The target is the ribonuclease P protein component from Bdellovibrionales.

Target sequence: MESNAPFVLKRNSEFLELKKQGRRFWPTSWLLLNYRHRPEGSIRFGVTASRKVGSAVVRNKLKRWCREFFRDFAKSDRGYGVEINVIFKPIDRGFYKGLSHDEFLKALNRGIETLRKPVSPGRADPARDVSHAPDNSSGR

Starting minibinder sequence: QRNKDWSYFTKEDAEEMLEQIMSGEGGEELLPNFAQMLEYFKKQGYEELAELYEEFLKWRRSQ

All structures and effects on binding described here are computed predictions, not measurements, and may be mistaken.

## Trial 1: Y8F

The first replacement, Y8F, removes the hydroxyl from a binder loop tyrosine that rests against target K52 and P90. The variant ranks about level with the starting design, which remains the baseline. Although the binder moves, F8 keeps both contacts, suggesting that the hydroxyl contributes little.

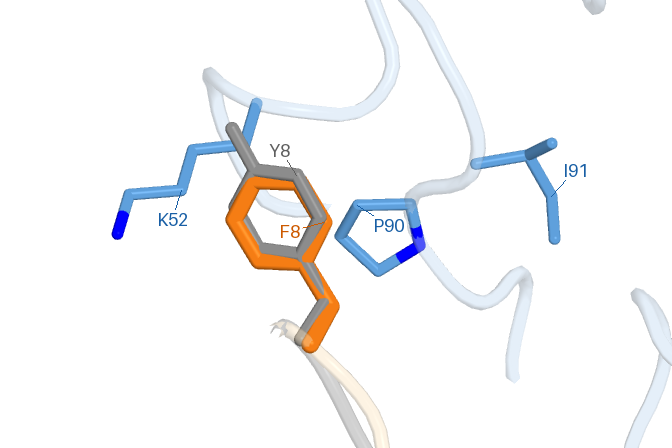
Y8F beside target K52, P90 and I91, with the old side chain in gray, the new in orange and target residues in blue. Dashes in these pictures mark polar contacts in a single prediction; a bond that most other predictions lack is treated as absent in the text.

## Trial 2: D5V

Binder D5, also in a loop, only grazes target I91. Making it hydrophobic with D5V leaves the ranking essentially unchanged, and the baseline stands. The binder repositions, but valine merely brushes target P90 and I91, probably burying too little surface to matter.

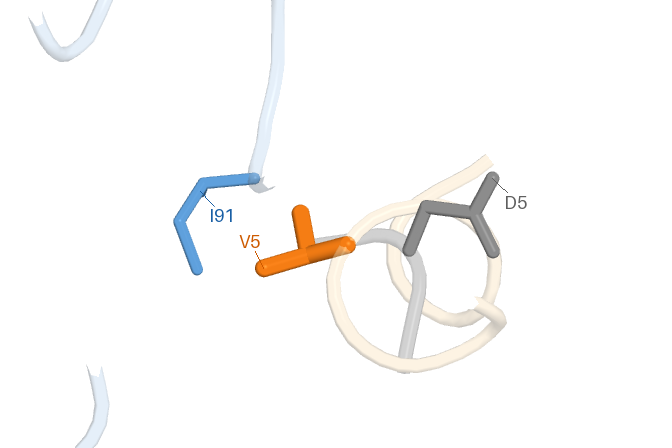
D5V beside target I91.

## Trial 3: E16V

In binder helix 1, E16 lies against target R24, forms a salt bridge with it and hydrogen bonds to target W26. E16V scores above the baseline and is carried forward. In an adjusted pose, valine sits against both R24 and W26, while binder E12 takes over the salt bridge to R24. The likely benefit is nonpolar contact with the tryptophan, obtained without leaving the arginine unpaired.

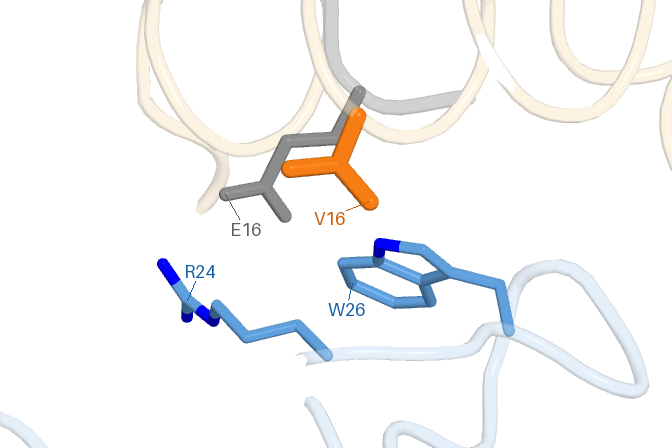
E16V with target R24 and W26.

## Trial 4: D5E and L30M

D5E lengthens a binder loop residue whose backbone now hydrogen bonds to that of target I91, while L30M replaces a helix 2 leucine touching target W26 and T28. Together they rank far worse than the baseline and are discarded.

Methionine keeps the leucine's partners, but E5 loses the backbone bond and only skims target K52 and P90. As the binder moves, its N33 gains a hydrogen bond to the backbone of target S29, while its Y8, E25 and E29 lose interactions with target P90, R123 and R110, respectively. These scattered losses may explain the drop, which cannot be assigned to either replacement alone.

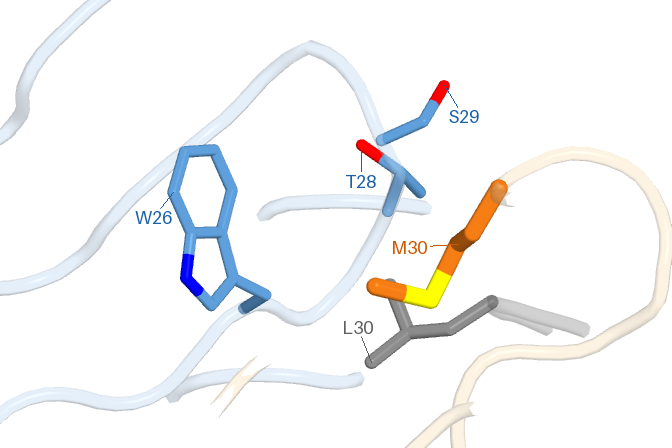
L30M with target W26, T28 and S29.

## Trial 5: Y8N

Y8N puts a small amide in place of the binder tyrosine, which contacts target K52 and P90 and hydrogen bonds through its backbone to target K89. This design ranks better and becomes the baseline. Asparagine preserves the K89 bond and the P90 contact while adding a hydrogen bond to K52. A polar partner appears to suit that lysine better than an aromatic ring does.

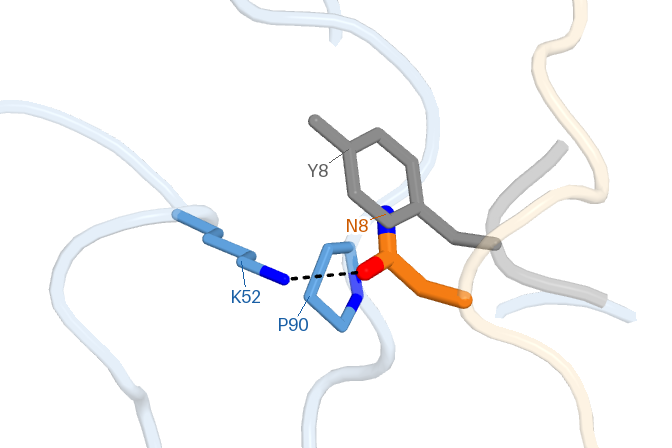
Y8N with target K52 and P90.

## Trial 6: E25Q

Binder loop residue E25 leans against target R123, and E25Q removes its charge. The result scores about the same as the baseline and is not kept. Glutamine makes only glancing contact with target F25 and T114, and binder L30 picks up target S29. The contact with R123 thus seems dispensable.

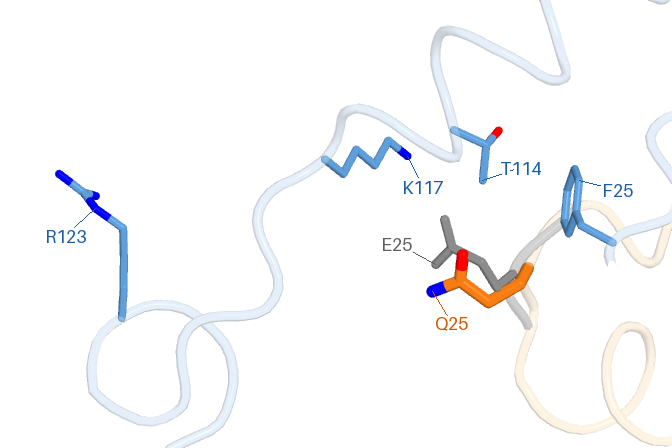
E25Q with target F25, T114, K117 and R123.

## Trial 7: S23M

S23M enlarges a residue in binder helix 1 that has no lasting contact with the target. The ranking hardly moves, so serine stays. Methionine reaches target G122, and binder L30 again meets target S29, but these additions are apparently too peripheral to help.

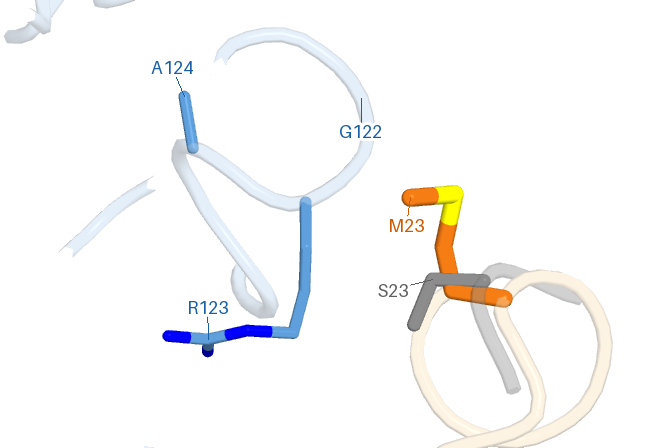
S23M near target G122, R123 and A124.

## Trial 8: F9Q

The ring of binder loop residue F9 nestles among target W26, S29, K89 and I91. With F9Q, the design scores far below the baseline and is set aside. The binder can no longer be placed reliably on the target, so no new contacts can be described. The phenylalanine probably serves as a hydrophobic anchor for which a flexible, polar glutamine cannot substitute.

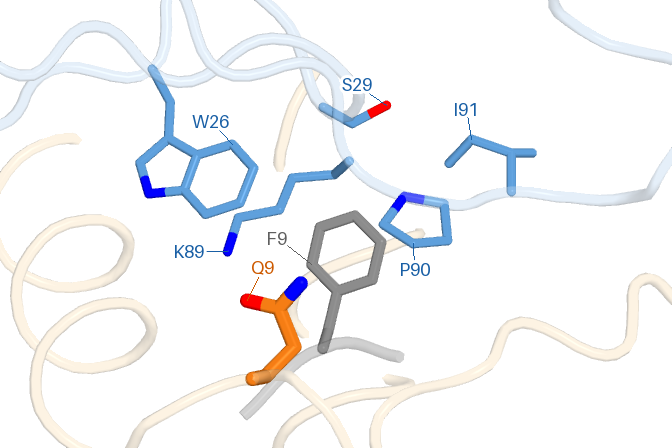
F9Q with target W26, S29, K89, P90 and I91.

## Trial 9: E25K and L30I

E25K reverses the charge of the binder loop residue touching target R123, and L30I alters the branching of the helix 2 residue against target W26 and T28. The pair ranks better, and both replacements enter the baseline. K25 now lies against target T114, while I30 retains W26 and T28. Either the new lysine contact or a closer isoleucine fit could be responsible, and this trial does not separate them.

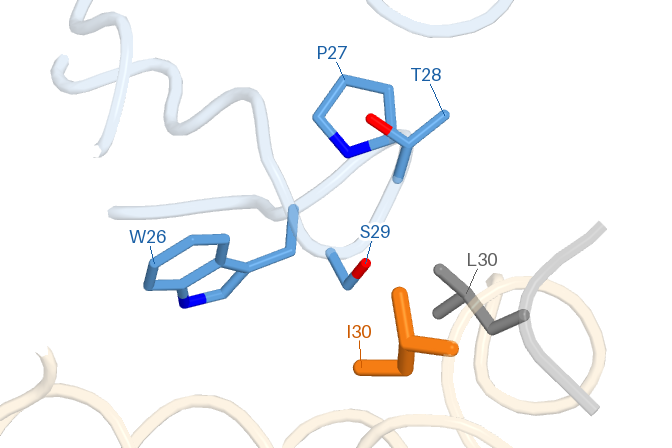
L30I with target W26, P27, T28 and S29.

## Trial 10: V16E

V16E restores glutamate where the binder's valine meets target R24 and W26. The design ranks far worse than the baseline. Glutamate touches both residues and regains its salt bridge and hydrogen bond, but the binder moves: its D13 pairs with R24 in place of its E12, and its K25 leaves target T114. Valine seems to support a better overall arrangement, even though glutamate makes more polar bonds locally.

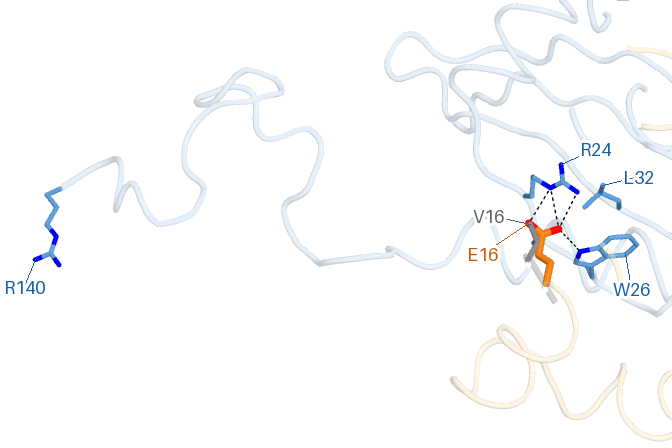
V16E with target R24, W26, L32 and R140.

## Trial 11: G27S

G27S adds a side chain to a glycine in binder helix 2 that makes no consistent target contact. It scores below the baseline. Serine finds no partner either, yet the binder settles differently and its K25 loses target T114. Glycine may permit a backbone geometry that positions the neighbouring loop, although the contacts do not establish this.

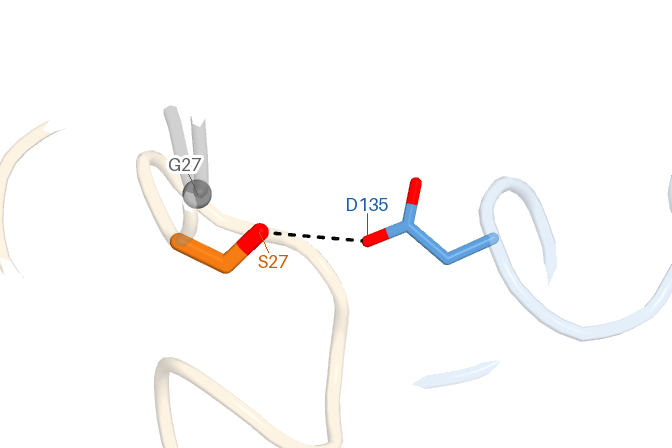
G27S with target D135.

## Trial 12: V16E and G27S

Here V16E, at the binder's contact with target R24 and W26, is combined with G27S, at a position without a regular partner. The combination ranks worse, leaving the baseline intact. E16 bonds to R24 and W26, and S27 stays unengaged. The binder again moves, its D13 replacing its E12 at R24 and its K25 losing target T114. The drop is milder than with V16E alone, for reasons the contacts leave unclear.

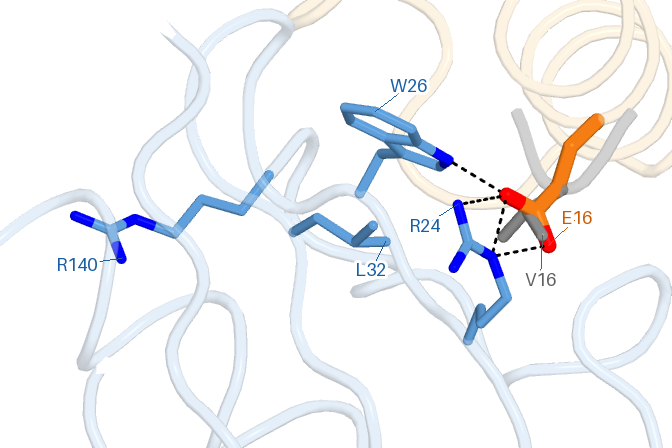
V16E in the double replacement, with target R24, W26, L32 and R140.

## Trial 13: I30L

I30L returns leucine to the binder position facing target W26 and T28, with binder K25 left in place. This reversal scores below the baseline. Leucine touches the same residues, and in the altered pose binder W6 and F9 even gain contact with target S29. Isoleucine therefore has an advantage of its own in this background, perhaps because branching near the backbone fits this surface more snugly.

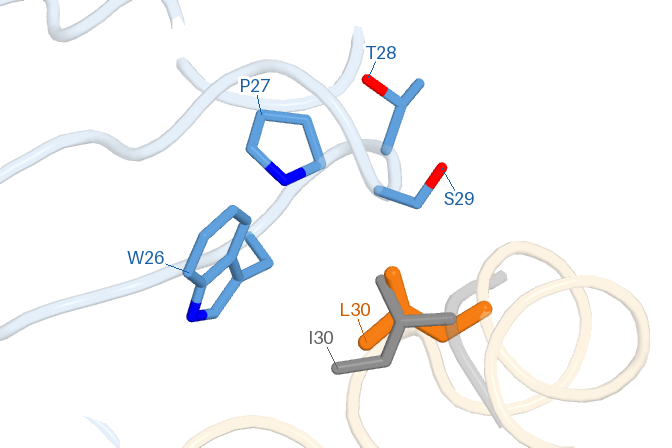
I30L with target W26, P27, T28 and S29.

## Trial 14: E29Q

In binder helix 2, E29 lies along target R110 and forms a salt bridge with it. The similarly sized but neutral replacement E29Q ranks worse, so glutamate is retained. The binder's placement changes, and glutamine still touches R110 but has no salt bridge, which points to charge as the useful property here.

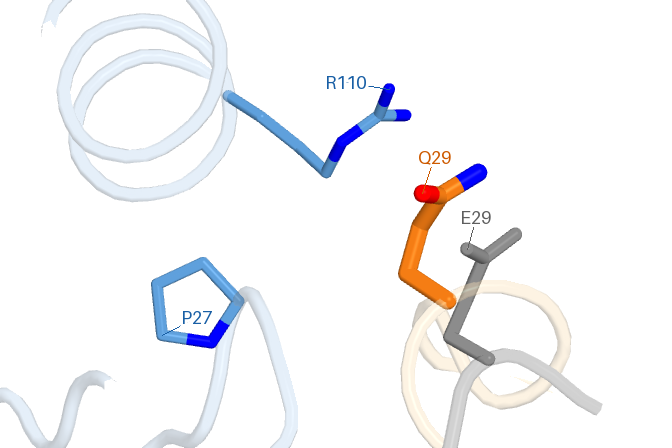
E29Q with target P27 and R110.

## Trial 15: D5N and K25R

Two binder loop positions change: D5N neutralizes a residue lightly touching target P90 and I91, and K25R replaces the lysine against target T114. The variant scores on a par with the baseline and is not adopted. N5 remains marginal, whereas in a changed pose R25 hydrogen bonds to the backbone of T114 and reaches target V119 and P126. Unless the replacements offset each other, these extra contacts seem to be worth little.

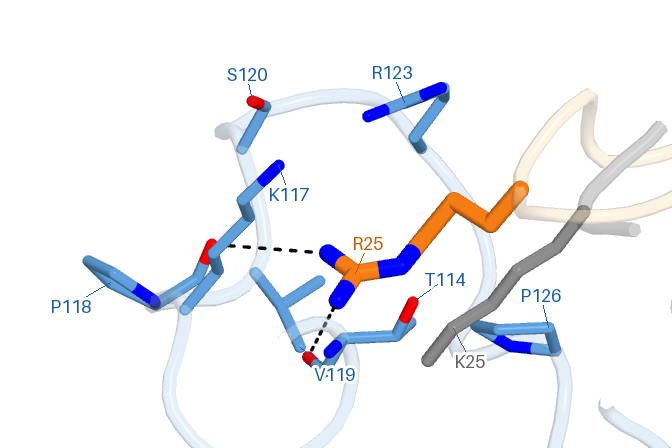
K25R with target T114, V119, P126 and nearby residues.

## Trial 16: N8G

Binder N8 hydrogen bonds to target K52, touches target P90 and bonds through its backbone to target K89. Removing its side chain with N8G puts the score far below the baseline. Of these interactions, only the backbone bond survives. The lost contacts, perhaps along with greater loop flexibility, are the likely cause, which suggests that asparagine's advantage over tyrosine is more than a matter of smaller size.

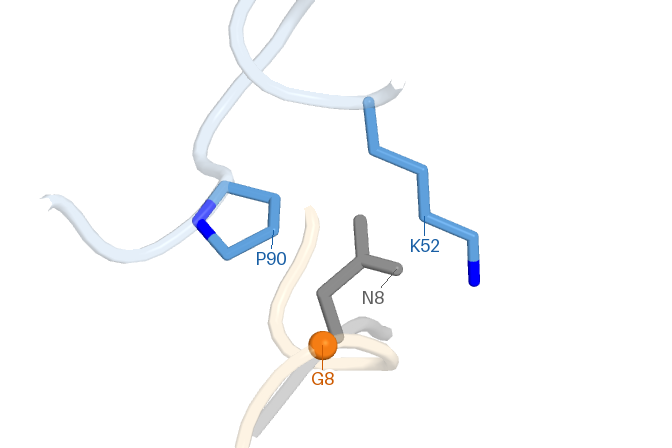
N8G with target K52 and P90.

## Trial 17: V16E and L52I

V16E, replacing the binder valine against target R24 and W26, is now paired with L52I, at a helix 3 position with no sustained target contact. The design ranks worse than the baseline. I52 remains unengaged, while E16 again bonds to R24 and W26. With the binder repositioned, its F9 gains target S29 and its E12 loses R24. Earlier trials make V16E the likelier cause, but the effect of L52I is not isolated.

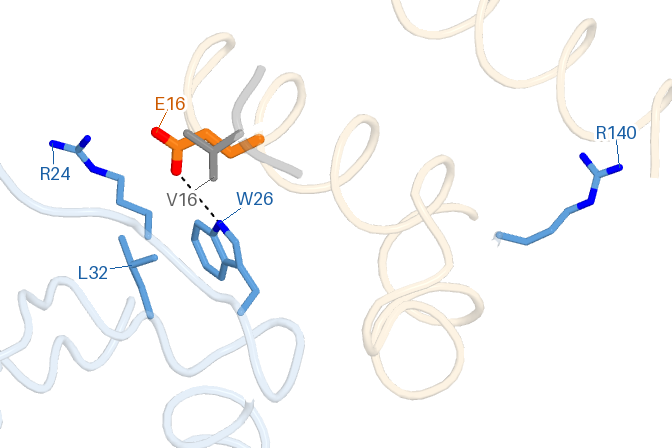
V16E alongside target R24, W26, L32 and R140.

## Trial 18: E19N

E19N shortens and neutralizes a glutamate in binder helix 1 that has no stable partner on the target. The variant scores far below the baseline, and its position on the target becomes uncertain. Direct contacts do not explain this. Asparagine is a poorer helix former than glutamate, so it may unsettle the helix that carries much of the interface, though the lost charge could also matter.

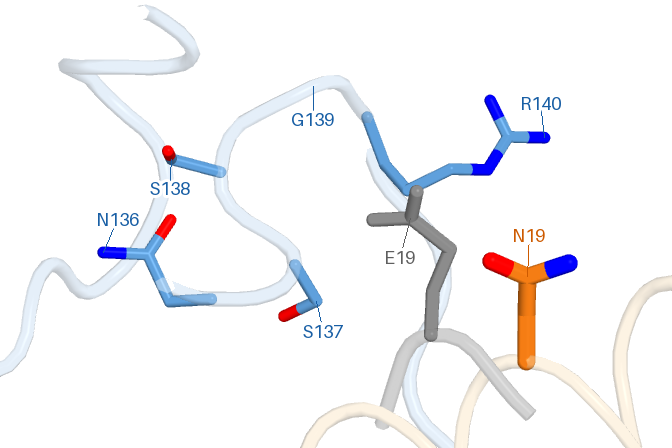
E19N overlaid on the baseline's pose, with target N136 through R140.

## Trial 19: G27S and I30L

Both replacements lie in binder helix 2: G27S at the glycine lacking a regular target contact, and I30L at the isoleucine against target W26 and T28. Together they rank worse, and the baseline is kept. S27 finds no partner, L30 holds W26 but trades T28 for target S29, and binder K25 leaves target T114 as the pose changes. Since each replacement also ranks worse alone, both plausibly contribute.

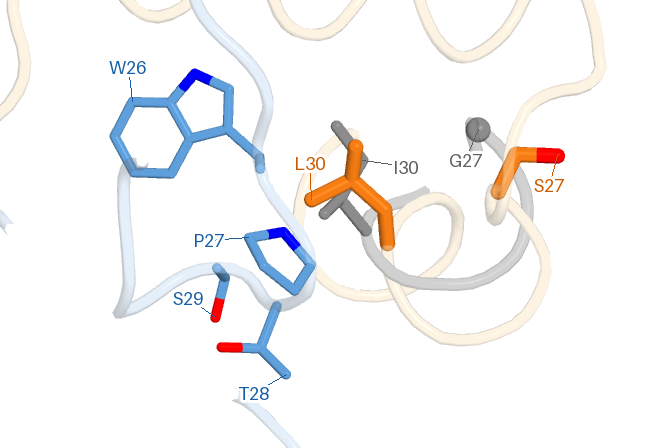
I30L and G27S with target W26, P27, T28 and S29.

## The resulting design and the target's preferences

The best design is that of trial 9, carrying Y8N, E16V, E25K and L30I. It ranks far better than the starting design, and its interface is predicted with confidence.

Final sequence: QRNKDWSNFTKEDAEVMLEQIMSGKGGEEILPNFAQMLEYFKKQGYEELAELYEEFLKWRRSQ

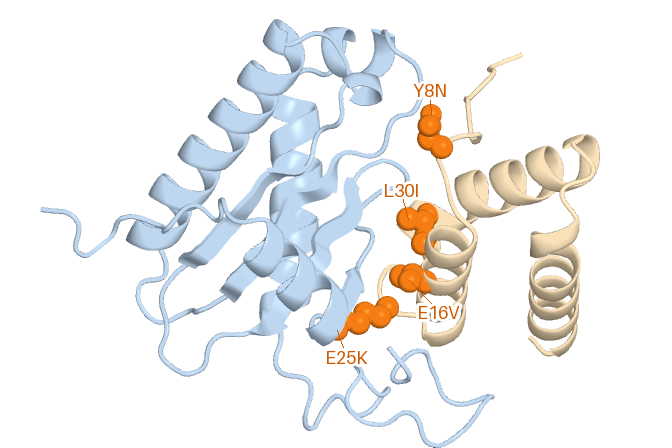
The final complex, with the target in pale blue, the binder in pale orange and side chains that differ from the start as orange spheres.

The predictions favor a binder that surrounds target W26, here with F9, D13, V16, M17, Q20 and I30. Among the residues tried, they prefer aromatic phenylalanine at binder position 9 and the nonpolar, β-branched valine and isoleucine at 16 and 30, respectively.

Around this core, they favor polar partners for the target's basic residues: asparagine at binder position 8 for K52, and a negative charge at 29 for R110. Binder E12 and D13 form modelled salt bridges with target R24 and K89, and binder Q20 and N33 hydrogen bond to the target's W26 backbone and S29, although no trial varies these positions. Binder positions 5, 23 and 25 appear more tolerant, and extra contacts there need not improve the ranking.

The predictions argue against glutamine at binder position 9 or 29, glycine at 8, leucine at 30, and glutamate at 16 despite its salt bridge. They also favor keeping binder E19 and G27, which make no lasting target contact but may maintain the shape that presents the interface.